Substitutions in a minibinder against a Novosphingobium GFA family protein

The target was a GFA family protein from an unclassified Novosphingobium.

Target sequence: MATARCSCGQLSLEVEGEPVLNALCHCSDCRRRTGSAFGWQAYFLEAQVSPPSGQSKARSVPVAEPQTRHFCTECGTTLWWTQGLGPGLIGVPGGAFEANALEEPNASYRDENRCSWLSIPGGWTVYP

Starting binder: SERAEELFEALDLSVFSEEDREEILEILKNRDKKALREFRKRHPDKPDHFPFISYYVNRSSNN

Predicted complex (target, then binder):
């Protein structure tokens, strides 16, 4: 069992077991939405995720694959999202967990857009 | 295989026929990389539906 928290700590959720997808994404949207070199995306089945604690708001993102992002009302951290192609899945930023609470990611998506100064560990599956 | 069925139910696979959905479920249950490659070749118009499936099929068992 692991807990994901927003930056200020008031919004949280707990997960059980391993994610069904645990990967980095290097697309422009992931970099812009996080302000980081990549988005670390961990996806869980709904049954793995406890009801959130704290106050959140939702915002639908009008993209080709619509996504609804849920964020802390106090600090703005997006703590989870849902999407139409996997309606029973919940995406959680891996960085919202304590260090090493999740297993290491094992996939790199949109890797052709990865920042040149960033290396990924060997053994990961790489998708362009 | 319990996780495979749960993942299968969590995805919106409505663009696939019943026969294709049954094949997807078997691919997930068996983590059959070869069958997945062949299935994807028959569905080049549906690239967005495979990331969760591919990740699950290619992941080591017993995580």
């Amino acid at each position: 069992m692991a807990t994901a928290r927003c930056s200020c700590g008031q919004l949280s959720l707990e997960v059980e077991g391993e994610p069904v997808l645990n990967a980095l994404c290097h697309c422009s949207d992931c970099r812009r939405r996080t302000g980081s070199a990549f988005g670390w995306q961990a996806y869980f089945l709904e049954a793995q995720v406890s009801p959130p604690s704290g106050q959140s708001k939702a915002r639908s993102v009008p993209v080709a694959e619509p996504q609804t992002r849920h964020f802390c009302t106090e600090c703005g951290t997006t703590l989870w999202w849902t999407q139409g192609l996997g309606p029973g899945l919940i995406g959680v930023p891996g960085g919202a967990f304590e260090a090493n609470a999740l297993e290491e990611p094992n996939a790199s998506y949109r890797d052709e857009n990865r920042c040149s100064w960033l290396s990924i560990p060997g053994g990961w599956t790489v998708y362009p | 295989s319990e996780r495979a069925e749960e993942l299968f139910e969590a995805l919106d696979l409505s663009v696939f026929s019943e026969e294709d959905r049954e094949e997807i479920l078997e691919i997930l249950k068996n983590r059959d990389k070869k069958a997945l490659r062949e299935f994807r070749k028959r569905h080049p118009d549906k690239p967005d539906h495979f990331p969760f499936i591919s990740y699950y099929v290619n992941r080591s068992s017993n995580n």

All structures and binding changes here were computed rather than measured, and reflect how a structure prediction model judged each variant's interface.

The first mutant carried D12V. The binder's D12 sat in a loop, resting against the target's L85 and P87 and sharing a backbone-to-backbone hydrogen bond with L85. Predicted affinity decreased sharply, and the model could not place the binder reliably. Valine can make the same backbone bond in principle, so the aspartate may have been helping the loop hold a suitable shape.

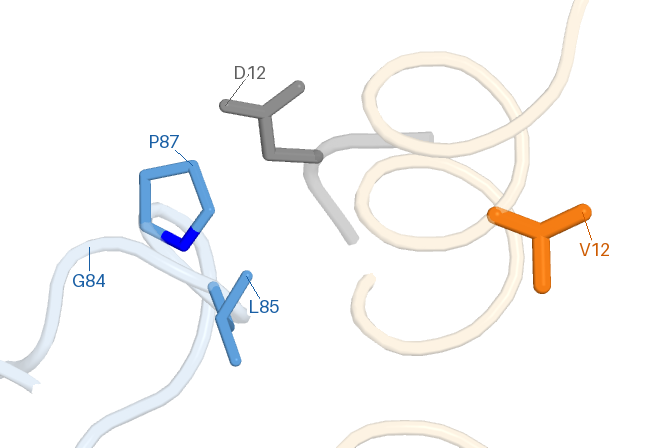
D12V overlaid on the earlier pose near target G84, L85 and P87, with the old side chain gray, the new one orange and target residues blue. Throughout, dashed lines are the polar contacts of just the one model drawn; a bond that most other predictions lack is treated as absent in the text.

The next mutant paired E6I with F52V. In the binder's first helix, E6 lay against target L45, while F52, in the fourth helix, contacted target L21, Y43 and L89. The pair ranked far worse, with no dependable binding position. Valine probably could not fill the hydrophobic space the ring had occupied, although E6I may have shared the blame.

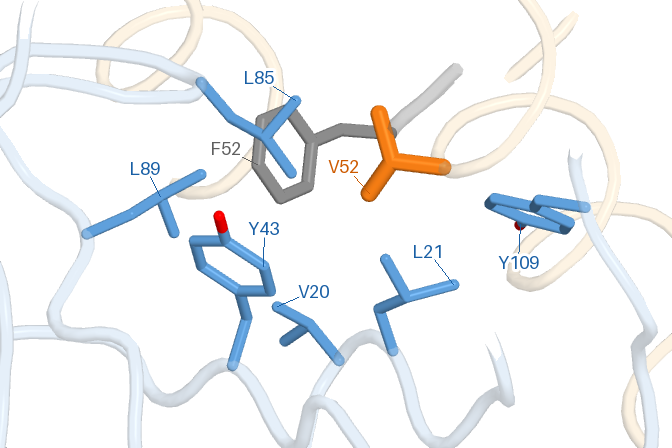
F52V among target L21, Y43, L85 and L89.

P51L replaced a fourth-helix proline that only grazed the target's L21 and Y109. Predicted affinity increased, and this mutant became the current lead. Leucine settled against both residues, and the binder's Y55 also reached Y109. The longer hydrophobic side chain likely covered surface that proline had left open.

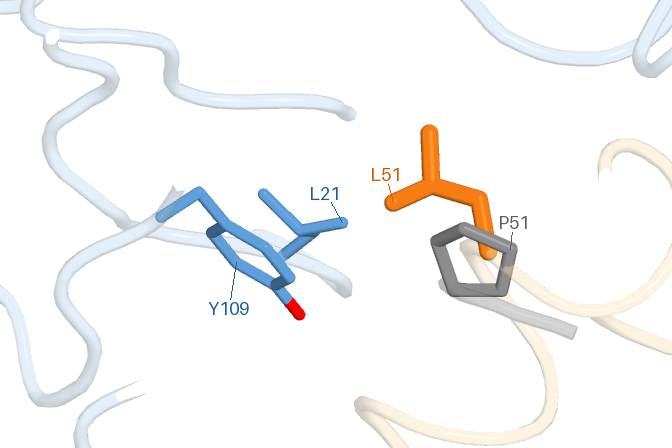
P51L beside target L21 and Y109.

L7S and D12E were tried together on that lead. The binder's L7 had leaned on target L89 from the first helix, and D12 had held the loop contact with L85 and P87. This mutant ranked much worse and gave no trustworthy pose. Serine gave up hydrophobic bulk and glutamate lengthened the loop's acidic side chain, and either could have mattered.

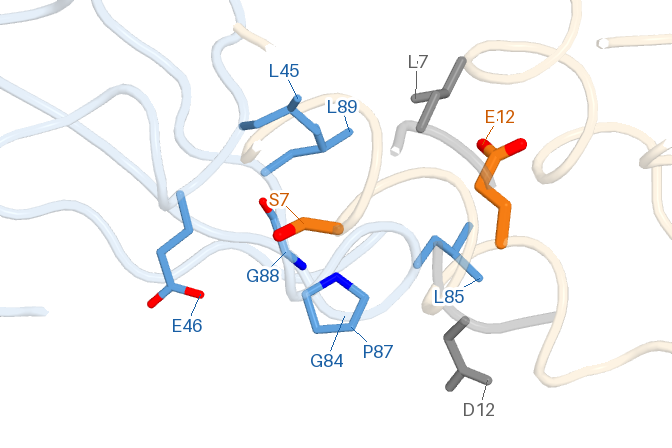
L7S and D12E overlaid on the earlier pose near target L45, L85, P87 and L89.

D12F put an aromatic ring in place of the aspartate beside target L85 and P87. Predicted affinity decreased steeply, leaving the binder's placement uncertain. With valine and phenylalanine each disfavored alone, it seemed that nearby hydrophobic target residues were not enough to make this a good spot for a hydrophobic side chain.

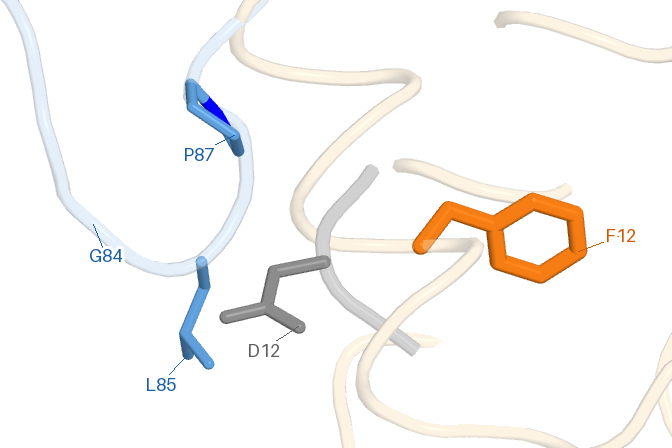
D12F overlaid on the earlier pose near target G84, L85 and P87.

E6Q removed the charge from the first-helix glutamate that lay on target L45. The mutant ranked better and took over as the current lead. Glutamine kept the L45 contact, and the binder's R3 gained hydrogen bonds to target Q48 and the backbone of P19. A neutral amide may have sat more comfortably beside leucine, or left R3 freer to reach the target.

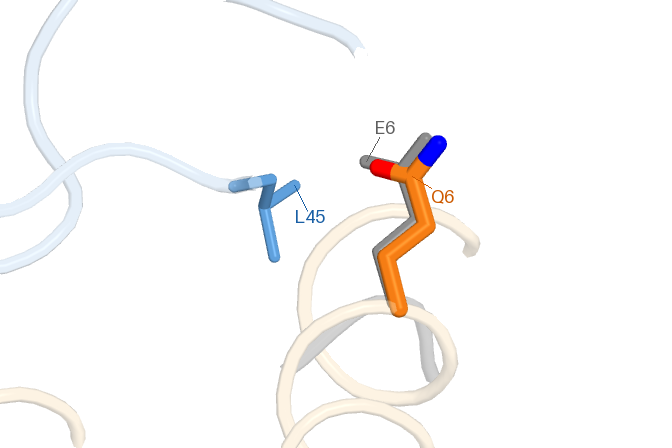
E6Q next to target L45.

Then came L51F with N58D, both in the binder's fourth helix. L51 had contacted target L21 and Y109, whereas N58 had only brushed Y127. Predicted affinity increased, so both substitutions joined P51L's successor position and E6Q in a new lead carrying Q6, F51 and D58. Phenylalanine kept leucine's partners, and aspartate formed a hydrogen bond with Y127. The binder's R59 gained a contact with target N106 and a hydrogen bond to T125, while R3 lost its bond to P19. A broader ring and a charged hydrogen bond acceptor were both plausible benefits, but neither was tested alone.

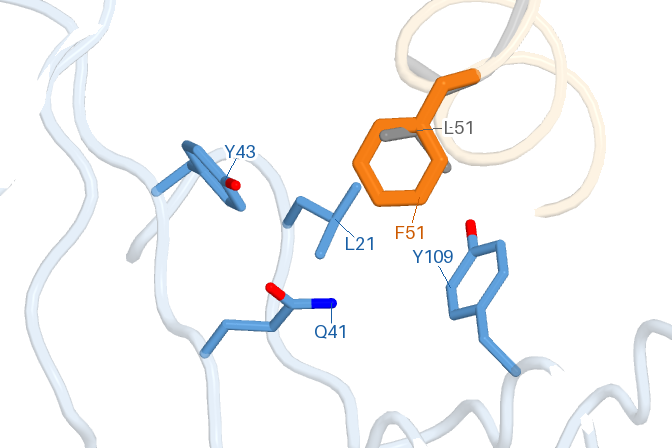
L51F among target L21, Q41, Y43 and Y109.

Another mutant combined D48F and R59E. The binder's D48, in the fourth helix, had hardly met target L85, and R59, in the loop after that helix, had engaged N106 and T125. It ranked worse than the current lead. F48 reached target A64 and E65, and E59 hydrogen-bonded to N106 but no longer to T125. The shorter, oppositely charged residue at 59 may have cost more than the new contacts returned, though the two effects could not be separated.

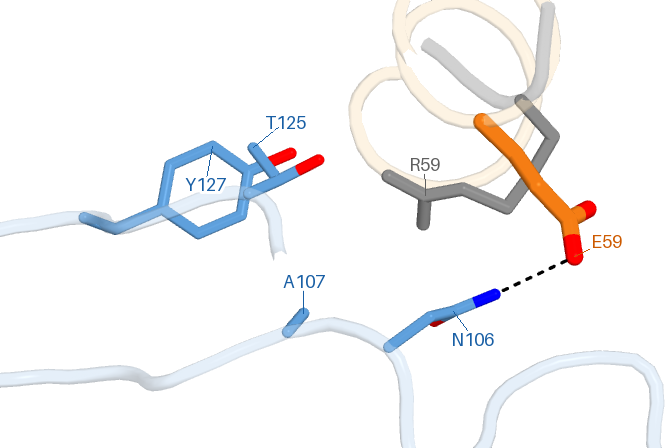
R59E near target N106, A107, T125 and Y127.

Y55V changed a well-connected residue in the fourth helix. The tyrosine had lain across target V20, L21, N106 and A107, with hydrogen bonds to N106 and the backbone of N22. Predicted affinity decreased greatly. Valine touched L21, A23 and A107 and had a backbone hydrogen bond with N106, but the N22 bond was gone. The binder's F51 traded L21 for A23 and Y43, and R59 let go of T125. Losing the ring and its hydroxyl apparently unsettled the neighboring contacts too.

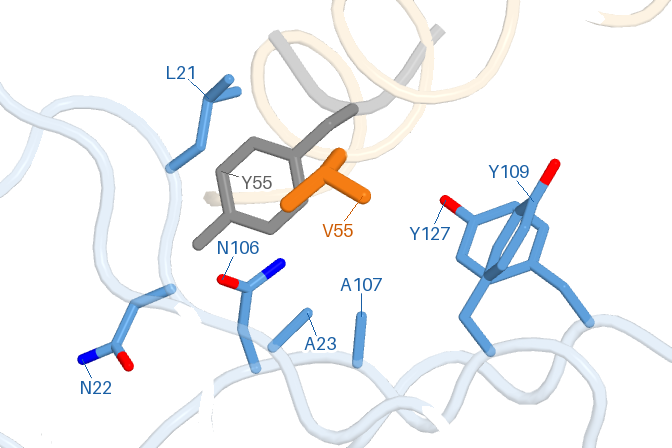
Y55V near target L21, N22, A23, N106 and A107.

Q6K and A10D placed two charges in the first helix. The binder's Q6 had rested on target L45, and A10 had nestled against G88 and L89, with a hydrogen bond between its backbone and that of G88. The mutant ranked far worse, and no reliable complex emerged. Such a close approach probably left little room for aspartate, although the lysine could also have hurt.

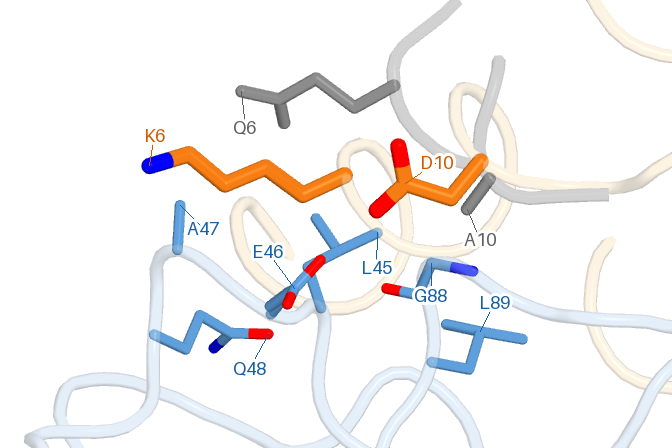
Q6K and A10D overlaid on the earlier pose near target L45, Q48, G88 and L89.

L11F enlarged a binder loop residue that skimmed target L85, G86, P87 and L89. Predicted affinity decreased. The ring made firmer contact with L89, but the binder's L7 moved from L89 to V20, and R3 lost the hydrogen bonds it made in the lead to target Q48 and the backbone of E18. The added bulk seemed to have nudged the first helix out of position.

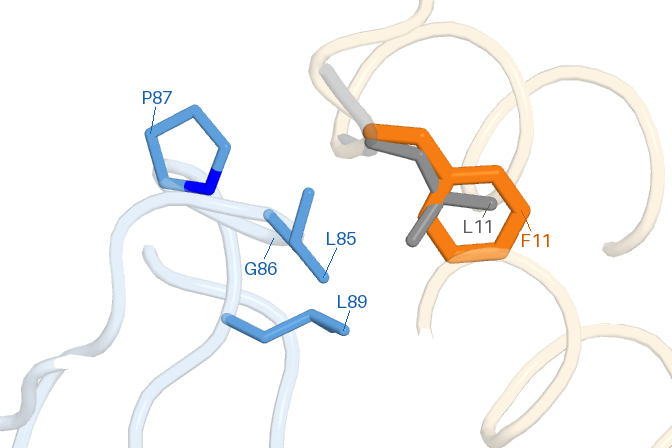
L11F beside target L85, G86, P87 and L89.

Y55V returned alongside D58I, replacing the tyrosine that bonded to target N22 and N106 and the aspartate that bonded to Y127. This mutant ranked much worse, with no convincing placement on the target. Neither new side chain could form hydrogen bonds, but Y55V alone had already been very costly, so the part played by D58I remained unclear.

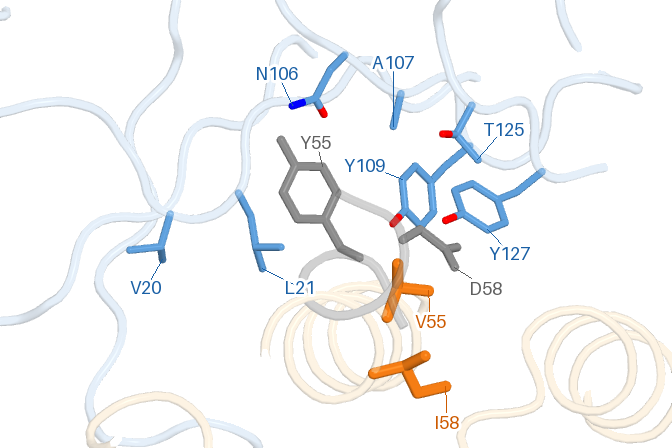
Y55V and D58I near target L21, N106, A107 and Y127.

L11F was next combined with D48L, at two binder positions that had only light contact with the target's loop around L85. Predicted affinity decreased. L48 remained at the fringe of L85, while F11 again took L89 from L7 and R3 lost both hydrogen bonds. New backbone hydrogen bonds, from binder F51 to target Y109 and from S54 to Y127, did not compensate. The repeated pattern pointed to F11 as the likely cause.

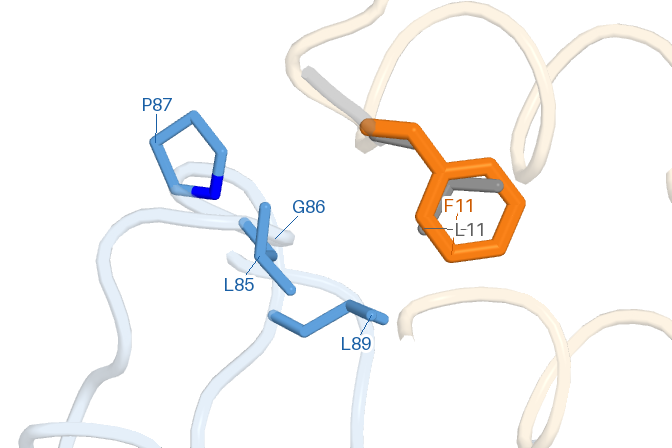
L11F near target L85, G86, P87 and L89.

D12P with Y55L altered both the binder's loop contact at target L85 and P87 and its tyrosine beside L21, N22 and N106. The result ranked far worse, and the model found no pose it could trust. Proline restricts the backbone and has no amide hydrogen to donate, which could have disrupted the pairing with L85, while leucine lacked the tyrosine's hydroxyl.

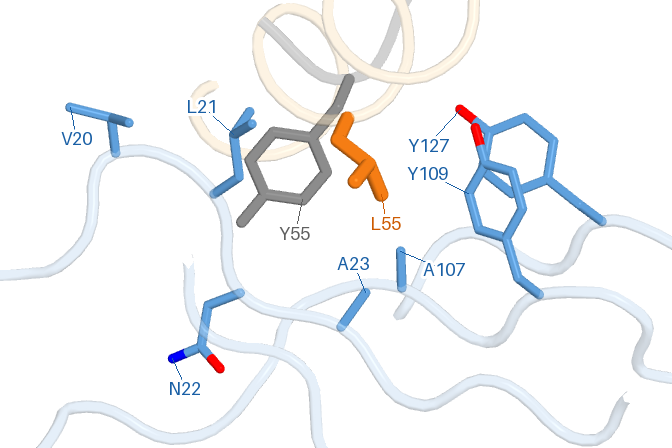
Y55L near target V20, L21, N22 and A107.

Y55L was then tried alone, replacing the ring that spanned target V20, L21, N106 and A107. Predicted affinity decreased, though less severely than with valine. Leucine contacted L21, A23 and Y127 but made neither of tyrosine's hydrogen bonds. The binder's F51 shifted from L21 to Y43, F52 picked up Q83 and G86, and R3 lost its bonds. Hydrophobic bulk seemed to do only part of tyrosine's job. This milder loss also suggested that D12P had contributed to the previous result.

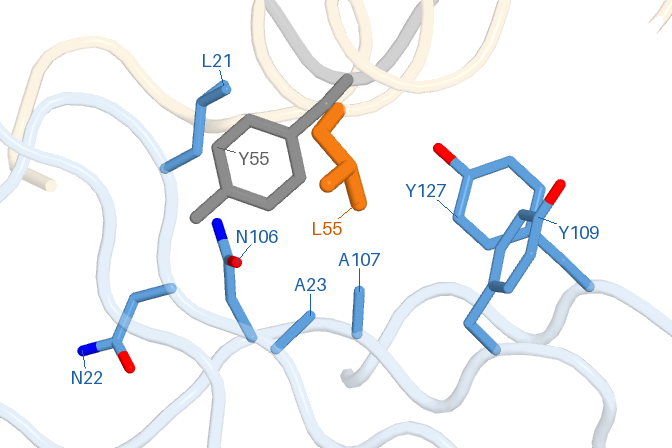
Y55L among target L21, N22, A23, N106 and Y127.

D48G was paired with Y55L, removing the side chain at the edge of target L85 along with the tyrosine bonded to N22 and N106. The mutant ranked worse than the current lead. Glycine made only glancing contact with target E65 and L85, and L55 again lay against L21, A23 and Y127. The contacts resembled those of Y55L alone, so the missing tyrosine probably explained most of the loss.

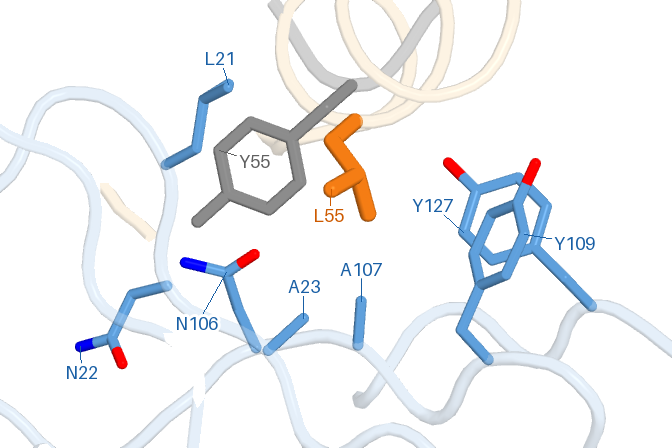
Y55L beside target L21, A23, A107 and Y127.

D12V was also tested with S54E. The binder's D12 had paired with target L85, and S54, in the fourth helix, had been just within reach of Y127. Predicted affinity decreased sharply, and the binding position was unresolved. D12V had done the same to the starting design, so little could be learned about glutamate at 54.

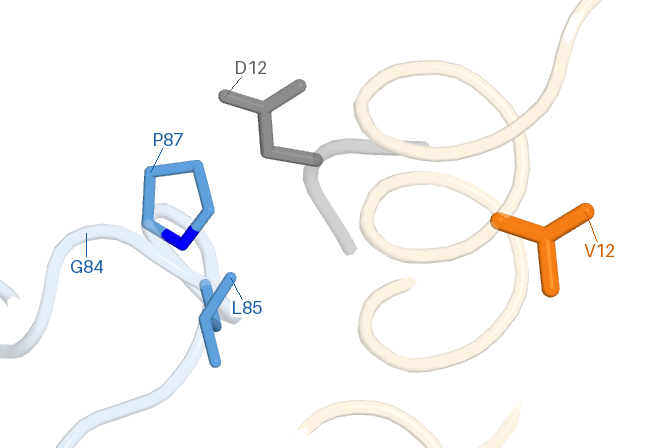
D12V overlaid on the earlier pose near target G84, L85 and P87.

The best design overall carried E6Q, P51F (by way of leucine) and N58D. It ranked far better than the start, and its interface was predicted with confidence.

Final binder: SERAEQLFEALDLSVFSEEDREEILEILKNRDKKALREFRKRHPDKPDHFFFISYYVDRSSNN

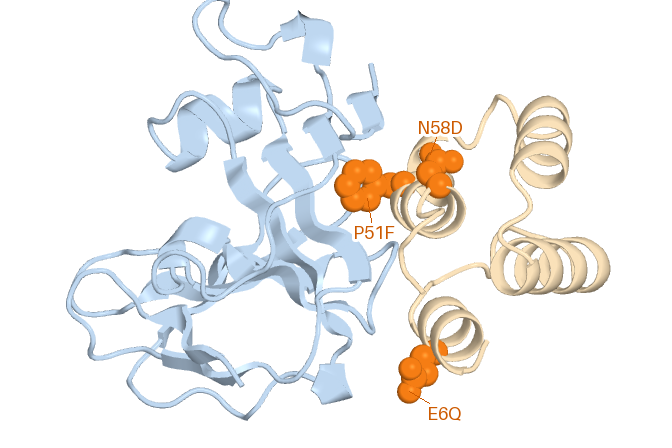
The final complex, with the target pale blue, the binder pale orange and side chains that differ from the start shown as orange spheres.

The predictions favored a binder with an aromatic face on its fourth helix. Position 51 did better with a large hydrophobic residue against target L21 and Y109, and F52 covered L21, Y43 and L89. Position 55 favored tyrosine, which combined broad contact with hydrogen bonds to target N22 and N106. Beyond these, the best design used D58 and R59 to bond with target Y127 and T125, although neither was tested alone.

In the first helix, the predictions preferred neutral glutamine to glutamate at position 6, beside target L45. The best design also kept R3 bonded to target E18 and Q48, hydrophobic L7 on L89, and small A10 close to G88. In the following loop, aspartate at 12 was favored for the backbone pairing with target L85, a residue the binder's H49 also touched.

The clearest things to avoid, by these predictions, were hydrophobic replacements for D12, aliphatic residues at 55 and phenylalanine at 11. Shrinking F52, making L7 polar, charging A10 and reversing the charge of R59 also looked unfavorable, but each was seen only alongside another substitution.